# Substitutions in a minibinder against Ureaplasma dihydrofolate reductase

The binder covers a patch of Ureaplasma dihydrofolate reductase where largely hydrophobic strands are bordered by loops bearing charged, polar and aromatic side chains. It is a helical minibinder of 65 residues. All structures and binding effects described here are computed, and none is measured.

Target sequence: MLKLIWCQTLNGGISKNNKLPWYIKEELDHFYKTTKNHKIIMGKNTFDSLDQKPLNNRTNIIFSSIMQTPEDESYFVTNDFQQVLNDAKKEDIFIIGGKELFDIFLAYADVLIVSVLKDYYDCDLYMKVDYNNFNLDKQDVYDNFIVNYYSNKKEK

Starting binder sequence: MKLTKEQREQLDKELVQFVQEIHQKDEALVDDPEFQAAVRKAQKEGSLKGLREQAQRIAERLARQ

Predicted complex (target, then binder):
């Protein structure tokens, strides 16, 4: 399944100057537990925000037309959109950002896993999603955020 | 009155859903500082009472600008 996972403010904010304007350990733990042992796909700007350090215990894939897979294969690079969709039919693949990548893959998403912070933060980049094509299947409530799990209504 | 843990969780779910509903309908409203202050107040007080009416009043203010 193709899965999109992100954390946003109450009003959909996801970053300020290509960085998270918050630090919430429990949300990072949720992100780790959810994506552990899976393929994760991110854009170059998101990878740069991680200081180009691959995330442990996951297969790191950078979606880029200008980068190349390093010799040590600590991460992989692709620009093949259709191959990502085809691979997602065989296994769970997580799109982890940024906004451009979410916007590209949203129309094909099987599952959205959205952490909504219970507050506002100063952001310059926002997600706006039409949830009409999704069912809200589950909500997990934490002290500082709620995780909403959505599944796509298509193919019912 | 003090909310139980379950009542607090339900309030938080309803508040998030309300803000998402507003975001889908009116981008200017969801970002308005008066609306955001009203949301924070509802969270602090543990009550959504009057929030929808406040949102409507703020939306009408924005429409006149």
């Amino acid at each position: 399944m193709l899965k999109l996972i992100w954390c946003q403010t109450l009003n959909g904010g996801i970053s300020k100057n290509n960085k998270l304007p918050w630090y919430i350990k429990e949300e990072l733990d949720h992100f780790y537990k959810t994506t552990k042992n899976h393929k994760i796909i991110m854009g170059k700007n998101t990878f740069d925000s991680l200081d180009q350090k691959p995330l442990n215990n996951r297969t790191n894939i950078i979606f880029s037309s200008i980068m190349q897979t390093p010799e040590d294969e600590s991460y992989f690079v692709t620009n093949d959109f259709q191959q990502v969709l085809n691979d997602a039919k065989k296994e769970d693949i997580f799109i982890i950002g940024g906004k451009e990548l979410f916007d590209i893959f949203l129309a094909y998403a099987d599952v959205l896993i959205v952490s909504v912070l219970k507050d506002y933060y100063d952001c310059d980049l926002y997600m706006k999603v039409d949830y009409n094509n999704f069912n809200l299947d589950k909500q997990d409530v934490y002290d500082n955020f709620i995780v909403n799990y959505y599944s796509n209504k298509k193919e019912k | 009155m003090k909310l139980t843990k379950e009542q607090r969780e339900q309030l938080d779910k309803e508040l998030v859903q309300f803000v998402q509903e507003i975001h889908q309908k009116d981008e200017a409203l969801v970002d308005d500082p008066e609306f955001q202050a009203a949301v924070r107040k509802a969270q602090k007080e543990g009550s959504l009472k009057g929030l929808r009416e406040q949102a409507q009043r703020i939306a009408e203010r924005l429409a006149r600008q």

In the starting model, binder helix 1 lays E9, K13, V16 and V19 across target V141, Q139, I146, V116 and L10, while D12 forms a salt bridge with target K118. Helix 2 meets target N11 and K128, and helix 3 lies against the target loop from K118 to Y120.

Each round alters the best design so far, called the parent, and is compared with it. Target residues are always identified as such, and all others belong to the binder.

## Round 1: T4S/L15F/A28D

T4S/L15F/A28D is expected to be a much weaker binder than the starting design, which remains the parent. T4 in a loop, L15 in helix 1 and A28 in helix 2 have no lasting contact with the target. The variant cannot be placed reliably, so contacts neither explain the loss nor single out a substitution.

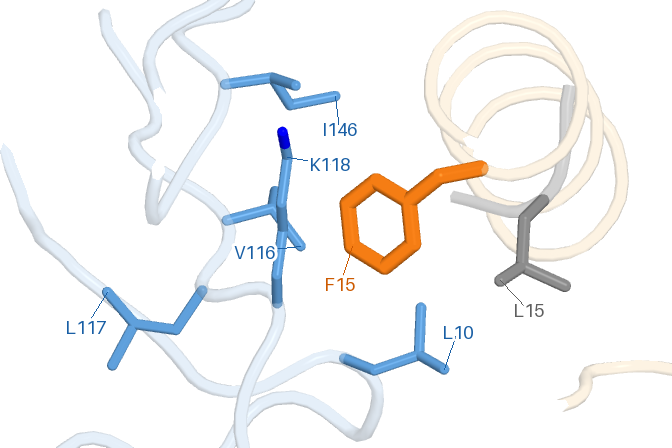
L15F beside target L10, V116, K118 and I146, with the old side chain in gray, the new one in orange and target residues in blue. Dashes in these pictures mark polar contacts in a single prediction; some don't hold up in repeat predictions, and the text doesn't count them.

## Round 2: D31N/K41Q

D31N/K41Q is predicted to be tolerated, with no real gain, and is not kept. In helix 2, N31 hydrogen bonds to target N11 as D31 does, suggesting that this contact needs no charge. Position 41 in helix 3 stays off the interface. Q24 gains a hydrogen bond to the backbone of target V129, while E27 and R40 lose some packing.

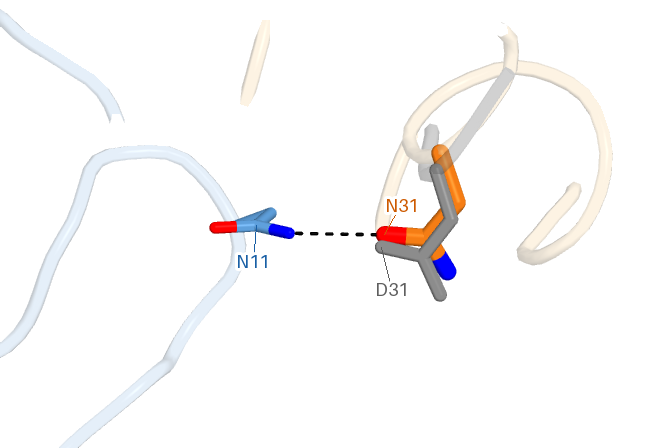
D31N next to target N11.

## Round 3: H23A/Q43R/R52K

H23A/Q43R/R52K is favored by the calculation and becomes the parent. In helix 3, R43 keeps the glutamine's hydrogen bond to the backbone of target K118 and also rests against that residue. A23 removes a glancing contact in helix 1, position 52 in helix 4 makes none, and Q20 loses its hold on target Y131 and Y150. The longer arginine may help, but its contribution is not isolated.

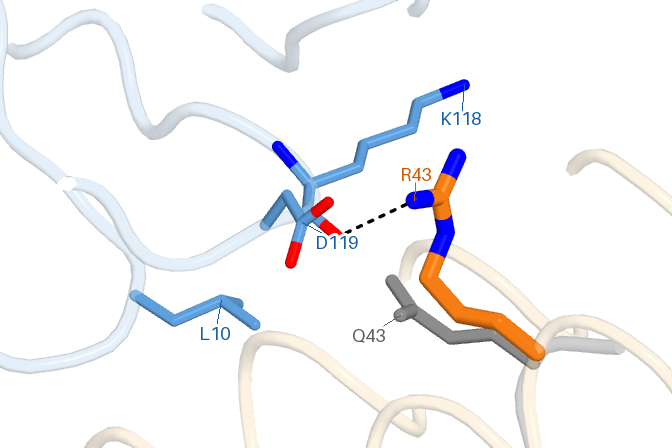
Q43R with target L10, K118 and D119.

## Round 4: D12W/Q36F/R43Q

D12W/Q36F/R43Q is predicted to be severely damaging. In the parent, D12 and R43 both engage target K118, and Q36 in helix 3 lies against target Y120. The variant has no dependable bound model. Losing a salt bridge while adding bulky rings around one target loop is a plausible cause.

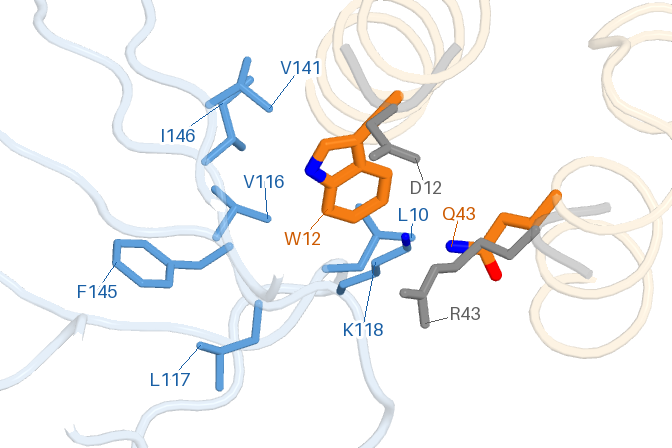
D12W and R43Q near target L10, K118, V141 and I146.

## Round 5: D12A/V16R

The calculation strongly disfavors D12A/V16R and finds no convincing placement for it. Alanine cannot pair with the charge of target K118, and arginine puts a long, charged side chain where V16 sits on hydrophobic target V116 and I146. Either substitution could account for the loss.

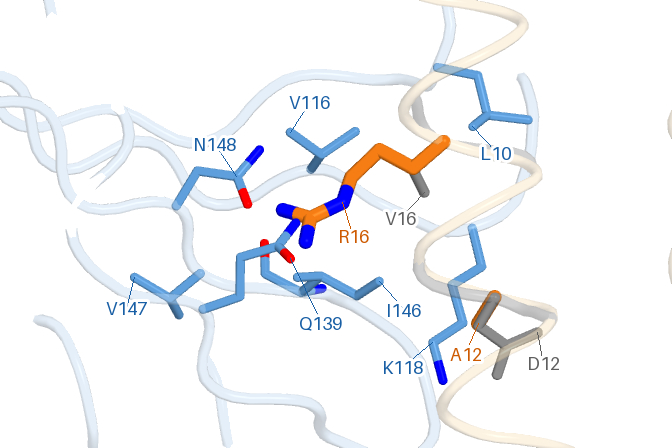
V16R and D12A laid onto the parent's pose, with target V116, K118 and I146.

## Round 6: E9R/Q20F/V30E

E9R/Q20F/V30E is expected to be a far weaker binder. R9 stays on target V141 and adds a hydrogen bond to its backbone, while F20 covers target V116 and Y131, which Q20 only brushes. In helix 2, E30 remains against target N11, and both it and D31 form salt bridges with target K128 as E27 loses its own. These added contacts do not explain the result, though crowding acidic groups together may be costly.

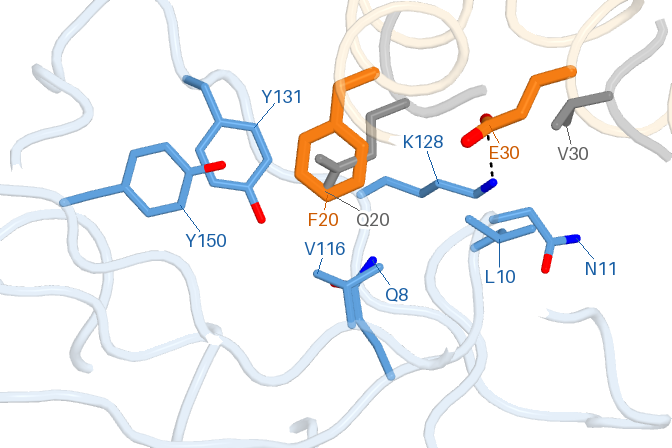
Q20F and V30E among target N11, V116, K128 and Y131.

## Round 7: E9N/Q24E

E9N/Q24E, both in helix 1, leaves predicted binding about the same, and the parent stands. N9 lies on target V141 as E9 does, so the charge there appears dispensable. E24 loses the hydrogen bond to the backbone of target V129, perhaps because a carboxylate cannot donate one, with no evident net cost.

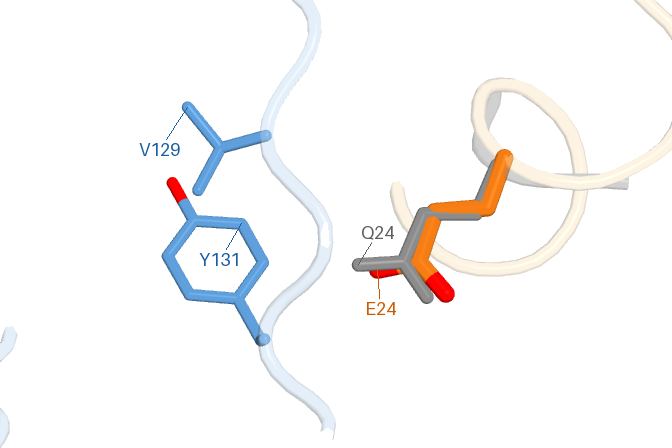
Q24E beside target V129 and Y131.

## Round 8: K13Q

K13Q alone is predicted to be damaging. K13 in helix 1 lies across target Q139 and V141, whereas the glutamine hydrogen bonds to target Q139 and touches target V141 and I146. The contacts show no obvious defect, so lysine's positive charge or longer aliphatic stem may be what matters.

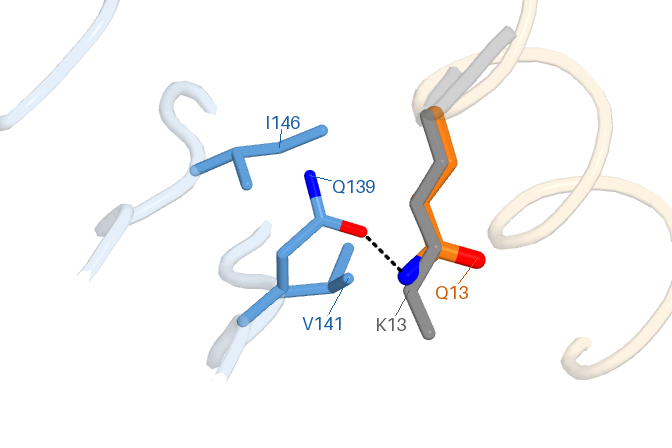
K13Q with target Q139, V141 and I146.

## Round 9: V16L/F35Y/Q36D

V16L/F35Y/Q36D is heavily disfavored, and its position on the target is uncertain. Leucine may fit poorly where the smaller valine meets target V116 and I146. In helix 3, aspartate brings a charge to where Q36 rests on target Y120, a ring that F35 only grazes. These possible costs cannot be separated.

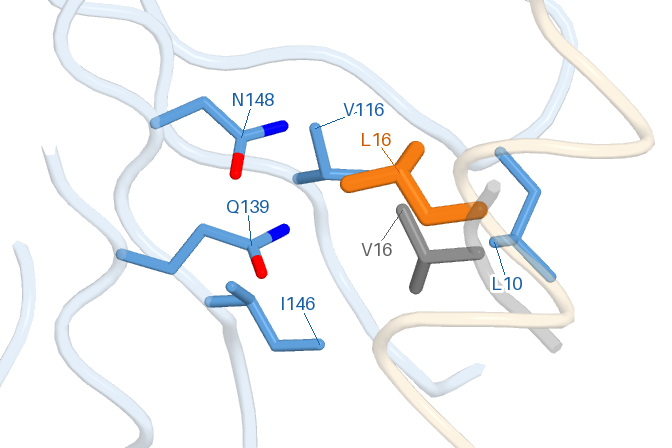
V16L near target L10, V116 and I146.

## Round 10: D12L/R43K

D12L/R43K is expected to bind much more weakly than the parent. L12 lies against target K118 and I146 but cannot form the aspartate's salt bridge. K43 keeps the hydrogen bond to the backbone of target K118 and exchanges the arginine's packing there for a salt bridge with target D119. Both substitutions thus remove an interaction with the same lysine, which may explain the loss.

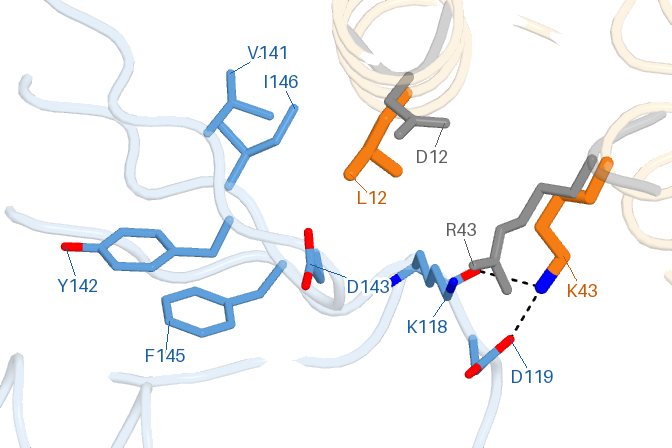
D12L and R43K around target K118, D119 and I146.

## Round 11: D12L

D12L by itself is disfavored by the calculation. Leucine again touches target K118 and I146, and this hydrophobic contact apparently fails to replace the charge pair. The loss is smaller than in round 10, on the same parent, implying that R43K adds harm of its own, at least alongside L12.

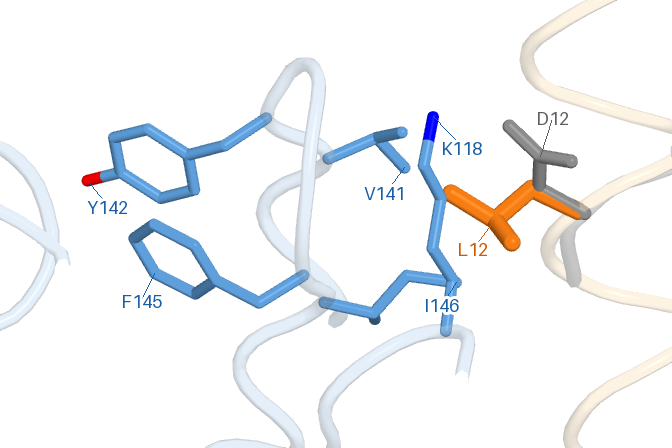
D12L beside target K118, V141 and I146.

## Round 12: E9S/F35R/R40F

E9S/F35R/R40F is predicted to be highly damaging, and no trustworthy complex emerges. It shortens the side chain lying on target V141, removes the charge that pairs R40 with target D119, and replaces F35 with a charged residue. Since F35 hardly reaches the target, it may mainly support the binder's fold, but the cause is unresolved.

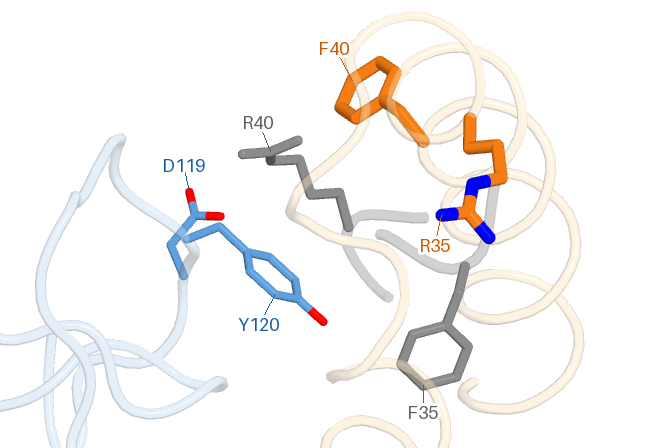
R40F and F35R laid onto the parent's pose, with target D119 and Y120.

## Round 13: L15F/D31N

L15F/D31N is expected to be a stronger binder and becomes the parent. F15 reaches target L10 and K118, where leucine has no stable contact, and N31 retains the hydrogen bond to target N11. Q20 now meets target V116, and V30 gains packing and a backbone hydrogen bond with target Y120. The E27 salt bridge and the R43 hydrogen bond drop out.

The ring's added hydrophobic contact is a plausible source of the gain, given the neutral result with D31N in round 2, but neither substitution is tested alone. F15 also appears in round 1, so that loss probably involves its companions or the different background.

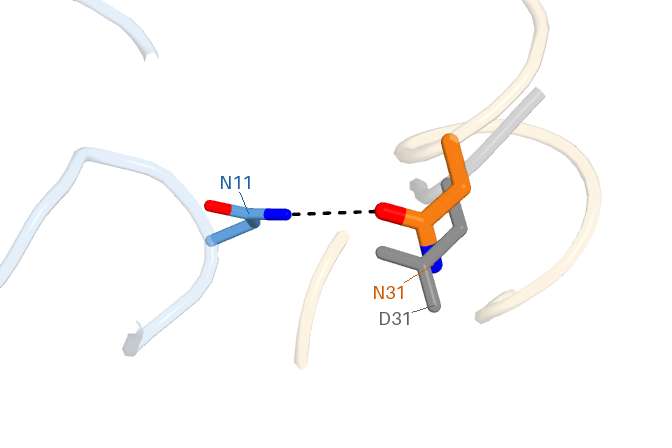
D31N and the neighboring target N11.

## Round 14: V16F/Q24I/F35W

V16F/Q24I/F35W is strongly disfavored. F16 keeps contact with target L10 and I146 but shifts from target V116 to K118. I24 trades the hydrogen bond to target V129 for contact with target Y131, and W35 remains marginal to the interface. F15 comes off target L10 and V30 off target Y120, suggesting that the added bulk disturbs how the binder sits.

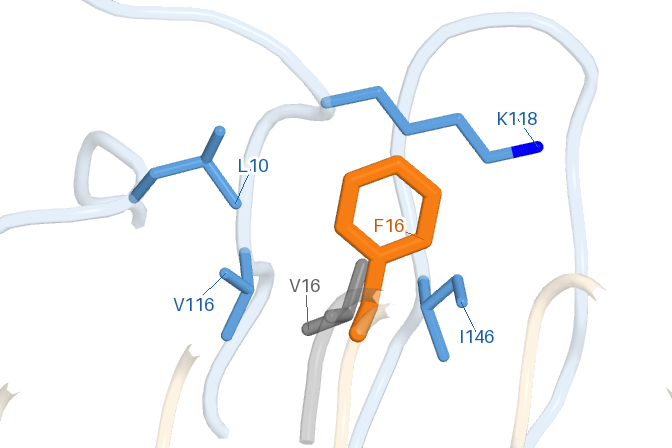
V16F among target L10, V116, K118 and I146.

## Round 15: L11F

L11F is predicted to be advantageous and is carried forward. Neither leucine nor phenylalanine at this helix 1 position touches the target consistently, so contacts do not explain the gain. The larger ring might improve packing within the binder.

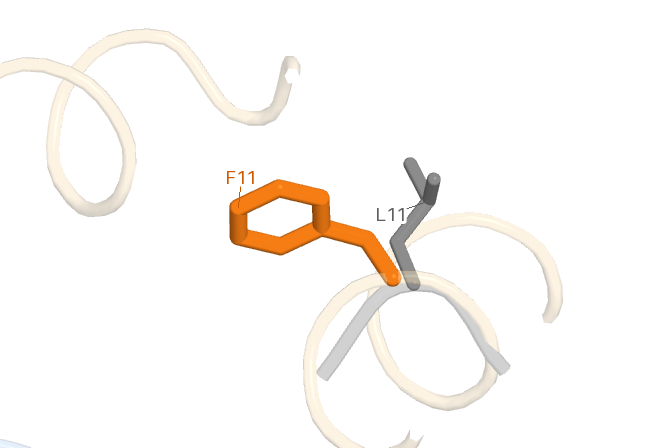
L11F in the binder, with no target residue near enough to be drawn.

## Round 16: A23L

A23L is expected to be a weaker binder than the new parent. Both side chains rest on target N11. The variant even gains hydrogen bonds from Q20 to target Q8 and the target L10 backbone, plus a salt bridge from E27 to target K128, so the contacts leave the loss unexplained.

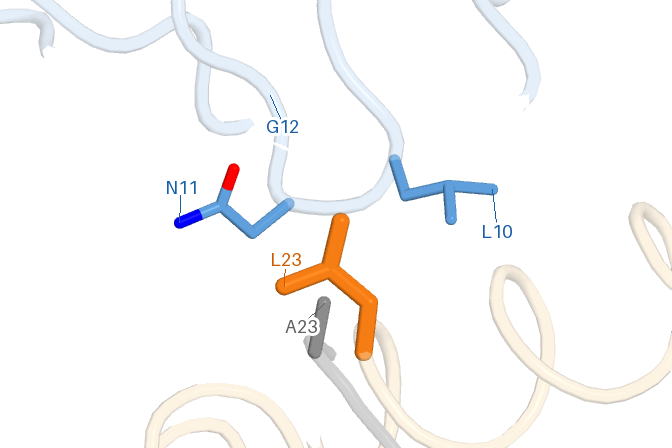
A23L next to target L10, N11 and G12.

## Round 17: V30N/R40K

The calculation disfavors V30N/R40K. V30 contacts both target N11 and Y120, whereas the polar N30 only skims target N11, and neighboring N31 loses its hydrogen bond. The shorter K40 gives up the salt bridge to target D119. R43 takes over that pairing, apparently without making up for the losses.

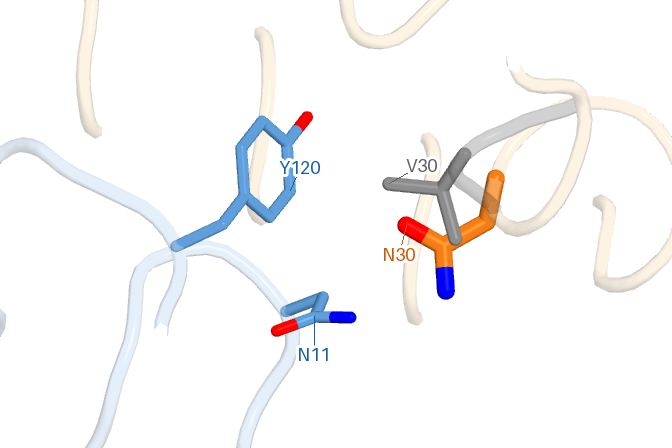
V30N with target N11 and Y120.

## Round 18: A23H

A23H, a return to the starting residue, is predicted to be tolerated without benefit, so A23 stays. Histidine keeps the contact with target N11 and hydrogen bonds to its backbone, and E27 pairs with target K128 again. Size alone therefore seems not to explain the leucine result. H23A may also have contributed little in round 3, although the background differs.

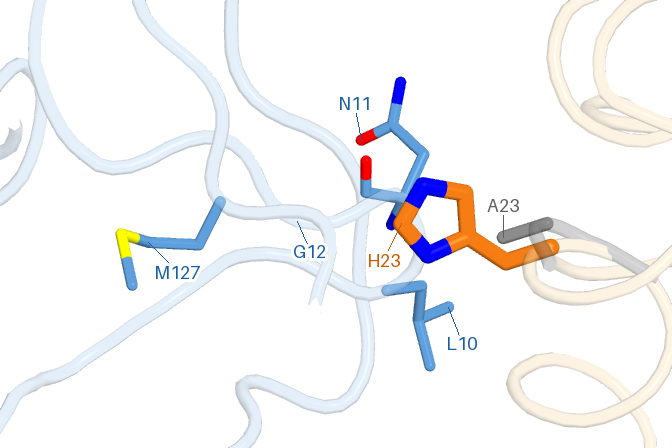
A23H near target L10, N11, G12 and M127.

## Round 19: D12E/Q20H

D12E/Q20H is predicted to be very damaging. E12 preserves the packing and salt bridge with target K118. H20 leaves target V116 for target Y131 and a hydrogen bond to target Q8, while Q24 loses its bond to target V129. The longer acid or the rigid ring may shift helix 1, but the contacts do not account for so large a loss.

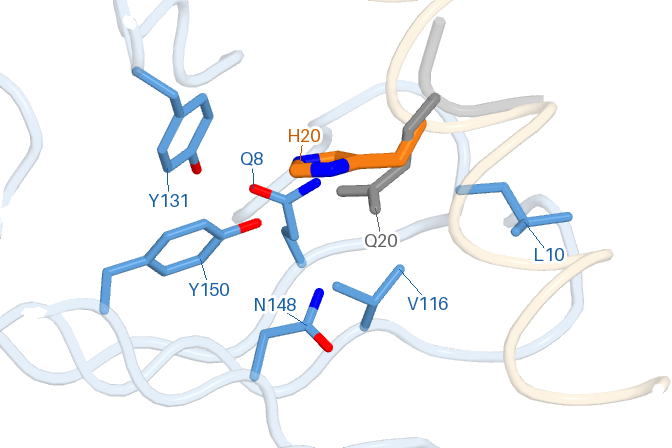
Q20H among target Q8, V116, Y131 and Y150.

## The resulting design: L11F/L15F/H23A/D31N/Q43R/R52K

The best design is the parent established in round 15, which also carries the substitutions of rounds 3 and 13. It is expected to be a much stronger binder than the starting design, and its interface is modelled with confidence.

Final binder sequence: MKLTKEQREQFDKEFVQFVQEIAQKDEALVNDPEFQAAVRKARKEGSLKGLKEQAQRIAERLARQ

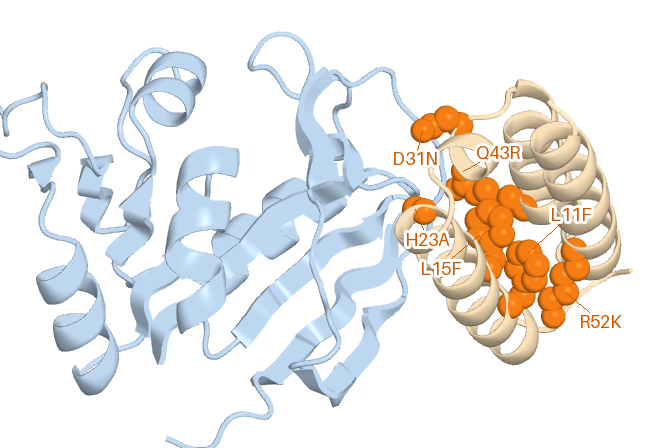
The whole final complex, with the target in pale blue, the binder in pale orange and side chains that differ from the start as orange spheres.

## What this target wants from a binder

The predictions favor a hydrophobic center on helix 1, with F15 against target L10 and K118, V16 on target V116 and I146, and V19 on target L10. A compact side chain looks safest at position 16, since every variant with a larger one fares much worse, though always with other substitutions present.

Beside this center, the calculation prefers aspartate to leucine at position 12, opposite target K118, and lysine to glutamine at position 13, over target Q139 and V141. Both preferences rest on single substitutions, and no variant lacking D12 matches its parent.

Along the target loops, the favored design sets V30, Q36 and V39 against target Y120, offers target N11 a hydrogen bond from N31, and pairs R40 with target D119. R43 lies on target K118 and, in the final model, hydrogen bonds to target N144. Support here comes from modelled contacts and combined substitutions, so it is less specific. Away from the interface, phenylalanine is favored over leucine at position 11.

The predictions leave room for E9N/Q24E and for histidine at position 23. They argue against leucine at position 23 and, less directly, against rings at position 20, polar or charged replacements for V30, and changes to F35. Extra hydrogen bonds or salt bridges are a poor guide by themselves, because several variants gain them and are still expected to bind more weakly.